Student: What is the target, and where is its site?

Tutor: It is a toxin from Agrobacterium, possibly just one domain. The site is mainly helical, with strand and loop residues contributing.

Student: The target sequence is MRAYRLTPKAQIDLELIWDYTEKSWGVSQAEVYVQSIRKTLEGLADGSVISQSAEHIRKKYRKSLIGSHIIFFKENNNAVEVVRILHHRMDTSRL

The starting nanobody is QVQLQESGGGLVQAGGSLRLSCAASGNISSIRVMGWYRQAPGKEREFVAAILRRGRIVYADSVKGRFTISRDNAKNTVYLQMNSLKPEDTAVYYCASDNDLYWGQGTQVTVSS

The predicted pose of the binder on its target:
């Protein structure tokens, strides 16, 4: 069964998303939104969520949209490695 | 705009310790995360550690238990205490803020065997 893991940078991304959402809309909304991201990550790992190629940005990268964010990840037979979770309006030149 | 200045690099024998400093200036009230990356010759830059404004700390697996990140808010300075250094820790260490938006110029750390 394939699992997901967050790189350290993706962990930071997710924490900053929680902080921004909490400051803007409160703790309850931050919990709901971050949980929706976690459920999407689980779905990427088990194959139930469809993703798209992001190789125009970096070799072997894939992407999936959730809410206002894009999950950038790599995958192999054993795992989904989440590289970044960025706001969809952010510049991706630094991936 | 944020400016970052690293200091504290140098040459040290394996098993030794160094403490790196990163002083921040400019629009420091906007900083949400400060951290450290490193780049060895011929390798990609890699994440080392970060401290978020609200105190959450994240480490790369390769440095957990050996490196400690800390912050002095009065001096707007972040520290990286590096203990039990190994030759593979040899790299240029970069301070970064706001999830890689601002970078210092780097400080060399060389660990001799």
């Amino acid at each position: 069964m394939r699992a997901y893991r967050l790189t350290p940078k993706a962990q930071i991304d997710l924490e900053l998303i929680w902080d921004y959402t909490e400051k803007s809309w409160g703790v309850s909304q931050a919990e709901v939104y971050v949980q929706s991201i976690r459920k999407t990550l689980e779905g990427l790992a088990d194959g139930s969520v469809i993703s798209q190629s992001a190789e125009h940005i970096r070799k072997k990268y894939r992407k999936s949209l959730i809410g206002s964010h894009i999950i950038f990840f790599k995958e192999n037979n054993n795992a989904v490695e989440v590289v970044r979770i960025l706001h969809h309006r952010m510049d991706t030149s630094r991936l | 705009q944020v400016q970052l200045q690293e200091s504290g690099g140098g040459l040290v024998q394996a098993g030794g310790s160094l403490r790196l400093s990163c002083a921040a200036s400019g629009n420091i009230s906007s900083i949400r995360v400060m951290g450290w990356y490193r780049q060895a010759p011929g390798k990609e830059r890699e994440f080392v550690a970060a401290i978020l404004r609200r105190g959450r700390i994240v480490y790369a697996d390769s440095v957990k238990g050996r490196f400690t990140i800390s912050r002095d808010n009065a001096k707007n300075t972040v520290y990286l205490q590096m203990n039990s250094l190994k030759p593979e820790d040899t790299a240029v260490y970069y301070c970064a803020s706001d999830n890689d938006l601002y970078w210092g110029q780097g400080t060399q750390v060389t660990v001799s065997s």

How should I read the outcomes?

Tutor: Every structure and outcome reflects a prediction model's judgment, with nothing measured in a lab. Numbering is sequential along each chain, and edits are always in the nanobody.

Student: What about glycine in place of Ala50 in CDR2, with alanine in place of Asn99 in CDR3?

Tutor: The modelled interface deteriorates sharply. Ala50 rests against the target's Ile12, while Asn99 hydrogen-bonds to its Asp13 and touches Leu16. Both side chains shrink, and no reliable pose remains.

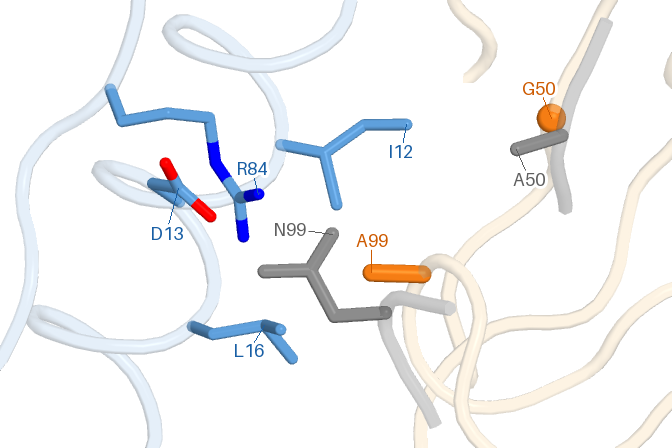
Ala99 and Gly50 near target Ile12, Asp13 and Leu16, with old side chains gray, new ones orange and target residues blue. In every panel, a dashed line is a polar contact in that particular model; a bond that most other predictions lack is treated as absent in the text.

Student: Phenylalanine in place of Val33 in CDR1, and asparagine in place of Arg54 in CDR2?

Tutor: Binding is much less likely, by the model, which cannot place this candidate confidently. Val33 grazes target Ile12 and Leu16, and Arg54 forms salt bridges with Asp19 and Glu22. Crowding or lost charge could be responsible.

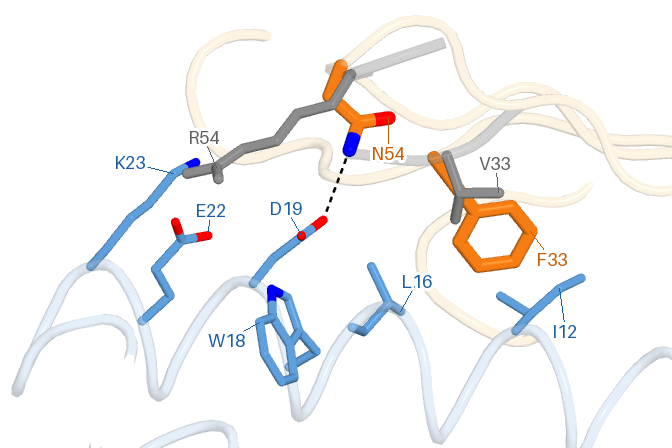
Phe33 and Asn54 with target Ile12, Leu16, Asp19 and Glu22.

Student: Methionine in place of Val58, in CDR2?

Tutor: The prediction hardly moves. Methionine keeps valine's contacts with target Pro8 and Ile12 and reaches Gln11, while other contacts come and go. The starting design stays.

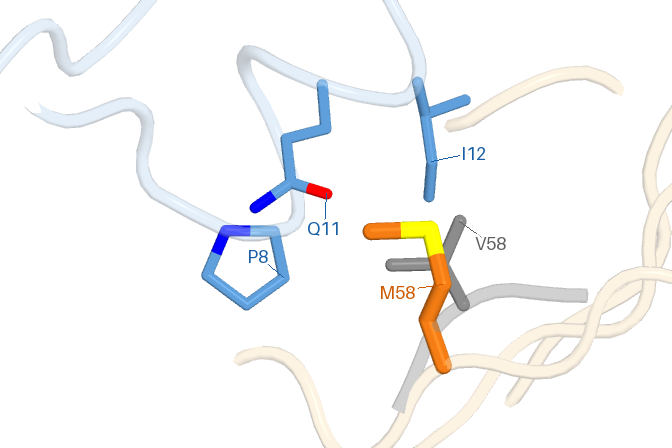
Met58 beside target Pro8, Gln11 and Ile12.

Student: Serine in place of Tyr59 in CDR2, with asparagine in place of Asp98 in CDR3?

Tutor: The modelled interface improves, and both edits carry forward. Position 59 only brushes target Pro8 either way. Asp98 has no lasting contact, but neutral Asn98 lies against the target's greasy Leu16. The nanobody's Asn99 trades Leu16 for Ile12 and hydrogen-bonds to Lys9's backbone. Removing the charge may help, though neither edit appears alone.

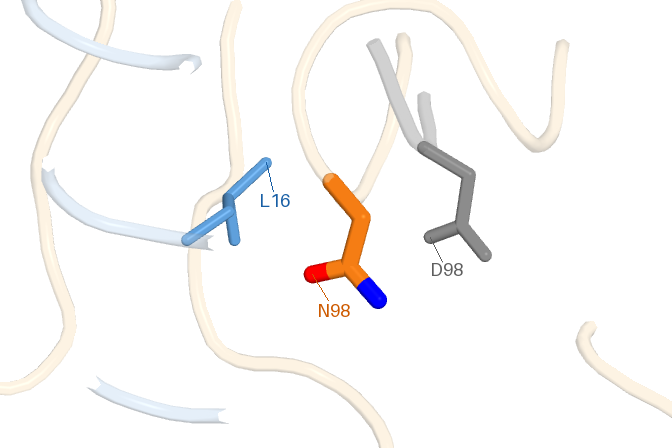
Asn98 beside target Leu16.

Student: Lysine in place of Arg32 in CDR1, and tryptophan in place of Asn99?

Tutor: This is far less likely to bind, by the model, than the best design so far, and its pose is uncertain. Arg32 lies on target Leu16 and Asp19, and lysine retains its charge. Bulky tryptophan probably cannot reproduce Asn99's hydrogen bonds.

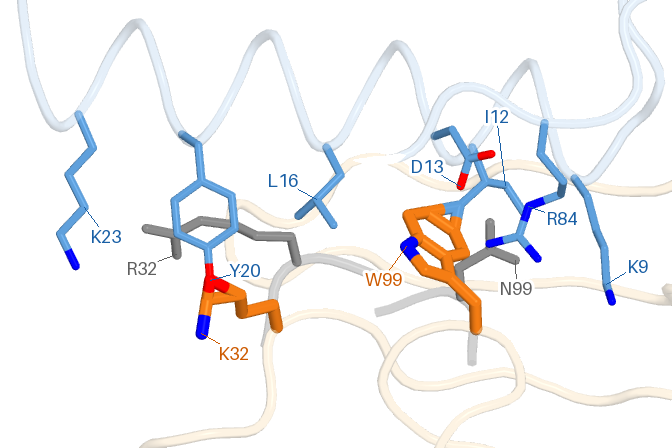
Trp99 and Lys32 with target Lys9, Asp13, Leu16 and Lys23.

Student: Threonine in place of Arg53 in CDR2, with lysine in place of Asn99?

Tutor: The modelled interface deteriorates greatly, leaving no dependable pose. Threonine cannot supply Arg53's salt bridge to target Asp19. Lysine might seem to suit the target's Asp13, but it is longer than asparagine and cannot accept hydrogen bonds.

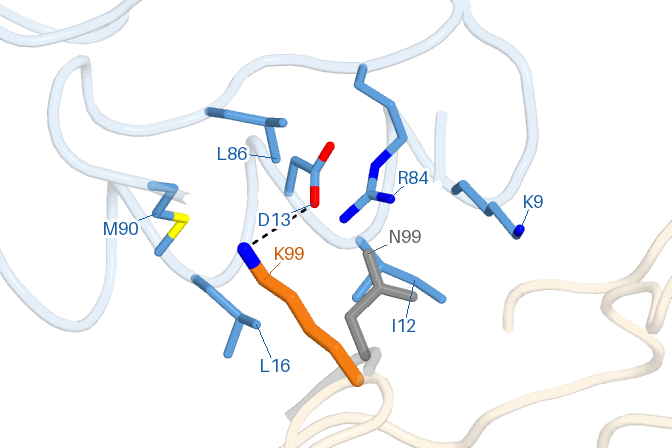
Lys99 among target Lys9, Ile12, Asp13 and Arg84.

Student: Isoleucine in place of Arg32, and leucine in place of Val58?

Tutor: By the model, this is more likely to bind, and it becomes the best design so far. Ile32 keeps the contacts with target Leu16 and Asp19 without holding a positive charge near Lys23. Leu58 covers target Gln11 and Ile12, where valine now meets Pro8. Less repulsion and better packing are both plausible causes.

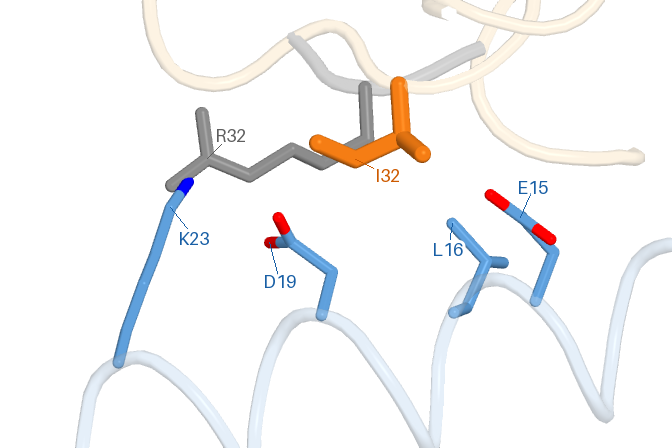
Ile32 with target Glu15, Leu16, Asp19 and Lys23.

Student: Asparagine in place of Ser29 in CDR1, and tyrosine in place of Asp100 in CDR3?

Tutor: The modelled interface is much poorer, with no trustworthy placement. Ser29 merely skims target Lys23, whereas Asp100 forms salt bridges with Arg84 and Arg94, so the lost acid is the likelier cause.

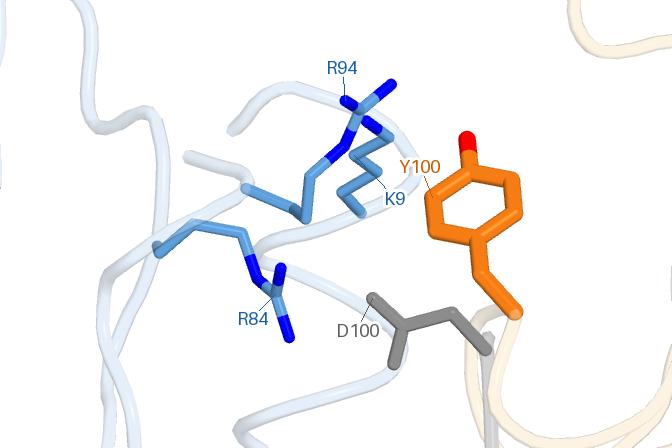
Tyr100 near target Lys9, Arg84 and Arg94.

Student: Glutamine in place of Leu58, with glutamate in place of Asn99?

Tutor: Binding becomes far less likely, by the model, and the pose is unresolved. Glutamine brings a polar group where leucine covers target Ile12. Glutamate may repel the target's Asp13, which Asn99 hydrogen-bonds to.

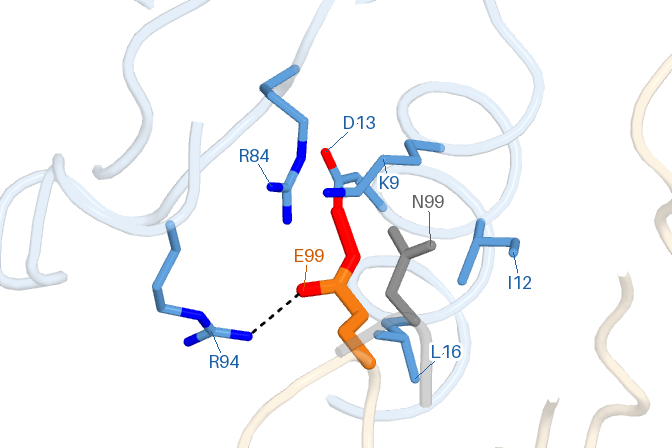
Glu99 with target Lys9, Ile12 and Asp13.

Student: Tyrosine in place of Asn99, and glutamate in place of Asp100?

Tutor: The modelled interface deteriorates severely, and no firm pose emerges. A ring replaces the small amide fitted against target Lys9, Ile12 and Asp13, while the acid facing Arg84 and Arg94 lengthens. Either could spoil the fit.

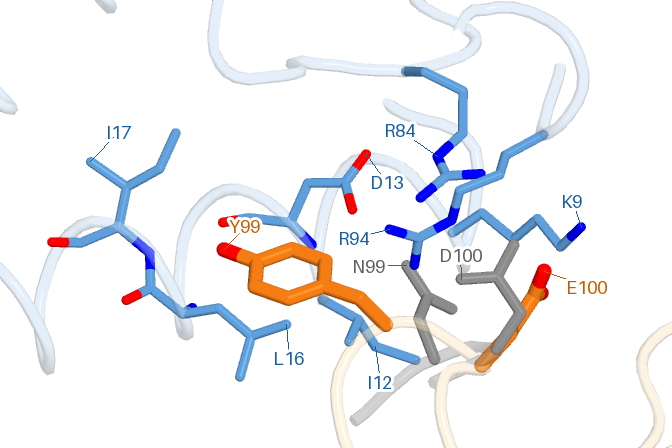
Tyr99 and Glu100, laid onto the earlier design's pose, near target Asp13, Arg84 and Arg94.

Student: Phenylalanine in place of Asp100, alone?

Tutor: It is much less likely to bind, by the model. This edit suffices to lose a credible pose, presumably because an uncharged ring cannot form salt bridges with target Arg84 and Arg94.

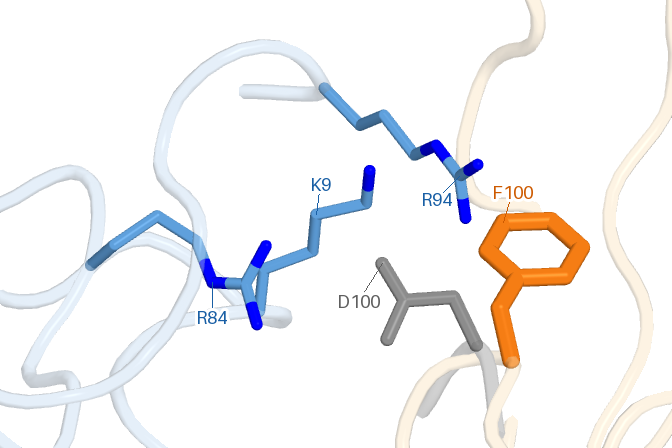
Phe100 near target Lys9, Arg84 and Arg94.

Student: Glycine in place of Ser29, with tryptophan in place of Asp100?

Tutor: The modelled interface suffers heavily, with no settled pose. Ser29 has little contact to lose, while tryptophan, like phenylalanine, offers the target's arginines no negative charge.

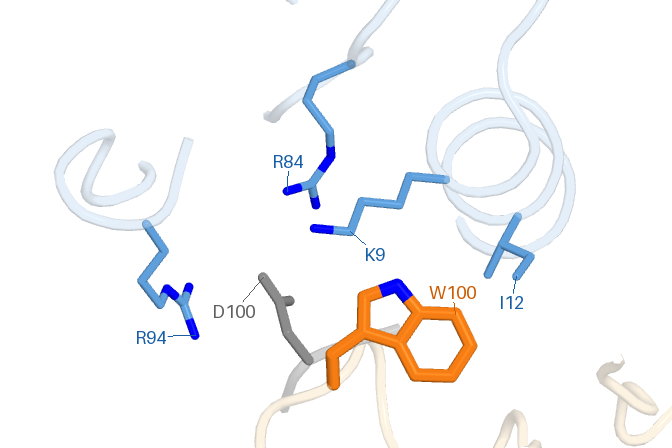
Trp100 with target Lys9, Ile12, Arg84 and Arg94.

Student: Threonine in place of Ile32?

Tutor: This is about as likely to bind, by the model. Similarly branched, threonine keeps the contacts with target Leu16 and Asp19 and adds a hydrogen bond to Asp19, without evident benefit. Ile32 stays.

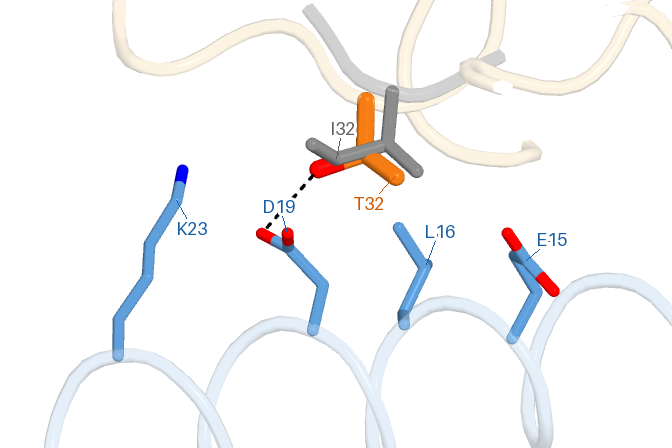
Thr32 beside target Leu16 and Asp19.

Student: Valine in place of Leu52 in CDR2, and asparagine in place of Arg53?

Tutor: The modelled interface holds level, so neither edit is kept. Valine still touches target Glu15. Asn53 loses the salt bridge to Asp19, but also the repulsion from Lys23, and the nanobody's Arg56 pairs with Glu15. These shifts may cancel.

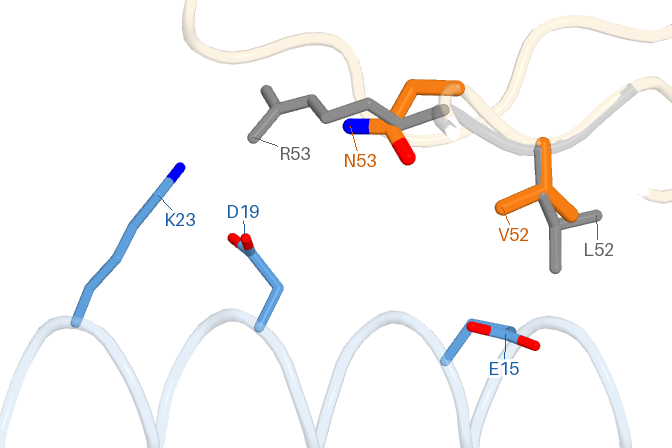
Asn53 and Val52 with target Glu15, Asp19 and Lys23.

Student: Tyrosine in place of Arg54, with glutamate in place of Asp100?

Tutor: By the model, binding is far less likely. Arg54 now only grazes target Glu22, and tyrosine finds no steady partner. Glu100 pairs with target Lys9 instead of Arg84 and Arg94, suggesting that length matters as well as charge, though the edit is not isolated.

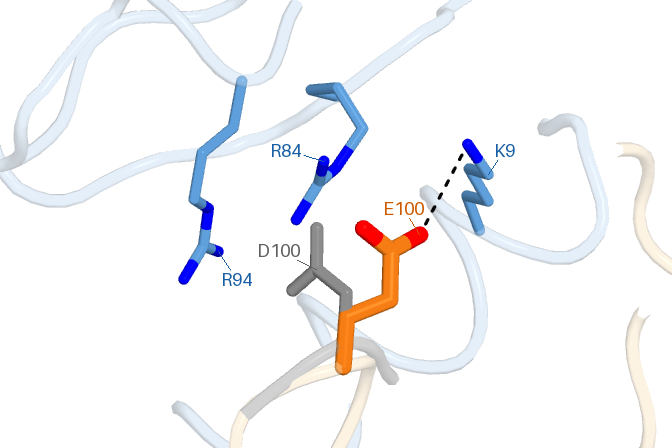
Glu100 with target Lys9, Arg84 and Arg94.

Student: Alanine in place of Val33?

Tutor: The modelled interface improves, making this the best design so far. Alanine still touches target Ile12, while the nanobody's Ile32 gains target Glu15 and its Leu58 gains Pro8. A smaller side chain may let the helix settle closer, which fits the earlier result with phenylalanine.

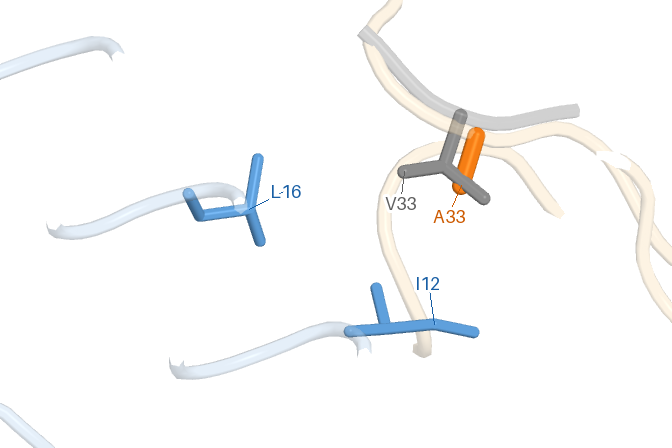
Ala33 beside target Ile12 and Leu16.

Student: Alanine in place of Leu52, and glycine in place of Arg56 in CDR2?

Tutor: The modelled interface deteriorates markedly. Leu52 presses against target Ile12 and Glu15, while alanine only brushes Glu15. Glycine gives up Arg56's hydrogen bond to Gln11. Together they probably leave too little holding the helix.

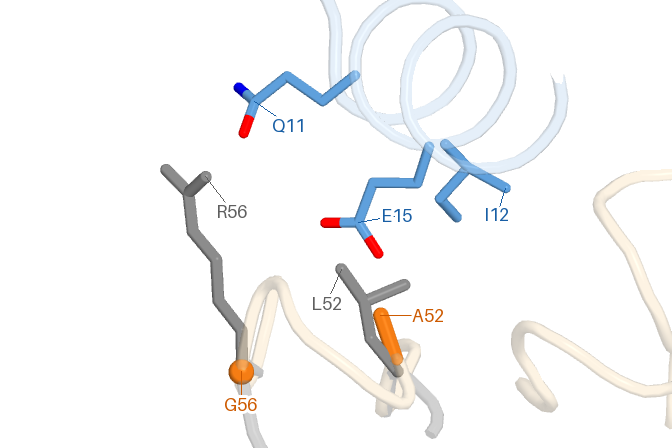
Ala52 and Gly56 with target Gln11, Ile12 and Glu15.

Student: Arginine in place of Leu58, with leucine in place of Asn98?

Tutor: This candidate is much less likely to bind, by the model, and lacks a convincing pose. Arginine brings charge where Leu58 covers target Pro8, Gln11 and Ile12. Leucine would seem to suit Asn98's partner, target Leu16, so its role is unclear.

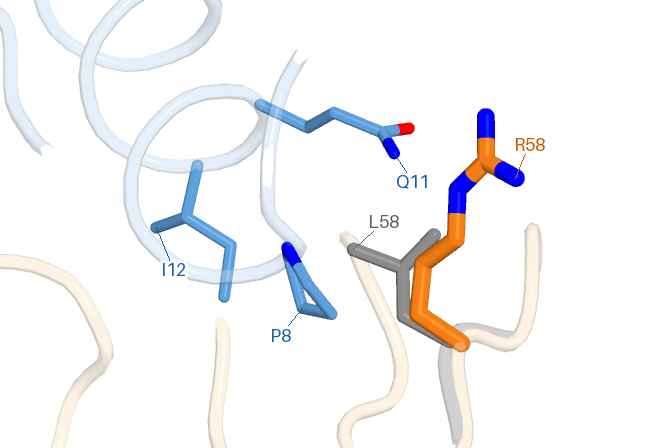
Arg58, laid onto the earlier design's pose, near target Pro8, Gln11 and Ile12.

Student: Which design is best overall?

Tutor: The one carrying Ile32, Ala33, Leu58, Ser59 and Asn98. By the model, it is far more likely to bind than the start, and its interface is confidently predicted.

Its sequence is QVQLQESGGGLVQAGGSLRLSCAASGNISSIIAMGWYRQAPGKEREFVAAILRRGRILSADSVKGRFTISRDNAKNTVYLQMNSLKPEDTAVYYCASNNDLYWGQGTQVTVSS

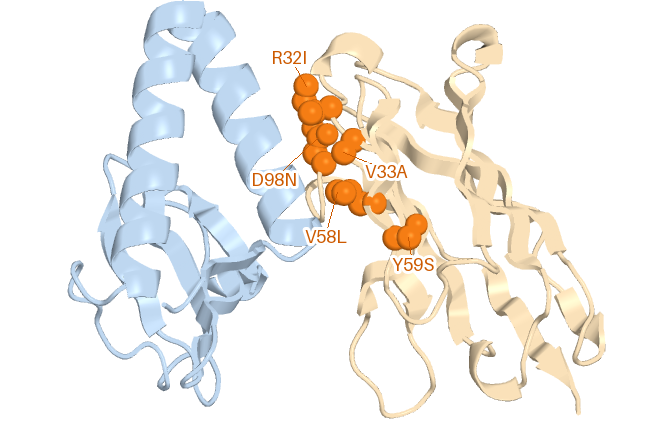
The final complex, with the target pale blue, the nanobody pale orange and side chains that differ from the start as orange spheres.

Student: What does this target want from a binder?

Tutor: The predictions favor close nonpolar packing around the target's Ile12: a small side chain at nanobody position 33 and hydrophobic ones at 52 and 58. Near target Leu16, they favor uncharged residues, isoleucine or threonine at 32 and asparagine at 98. In the framework, Tyr37 and Phe47 cover target Lys9 and Pro8, and Glu44 pairs with target Arg58.

In CDR3, they favor Asn99 for hydrogen bonds to target Asp13 and the Lys9 backbone, and the short, acidic Asp100 for target Arg84 and Arg94. Every candidate replacing either fares far worse, although Asn99 never changes alone. The predictions argue against aromatic rings at 100 and, less certainly because the edits are paired, against bulk at 33, polar or charged residues at 58, and trimming 52 and 56 together.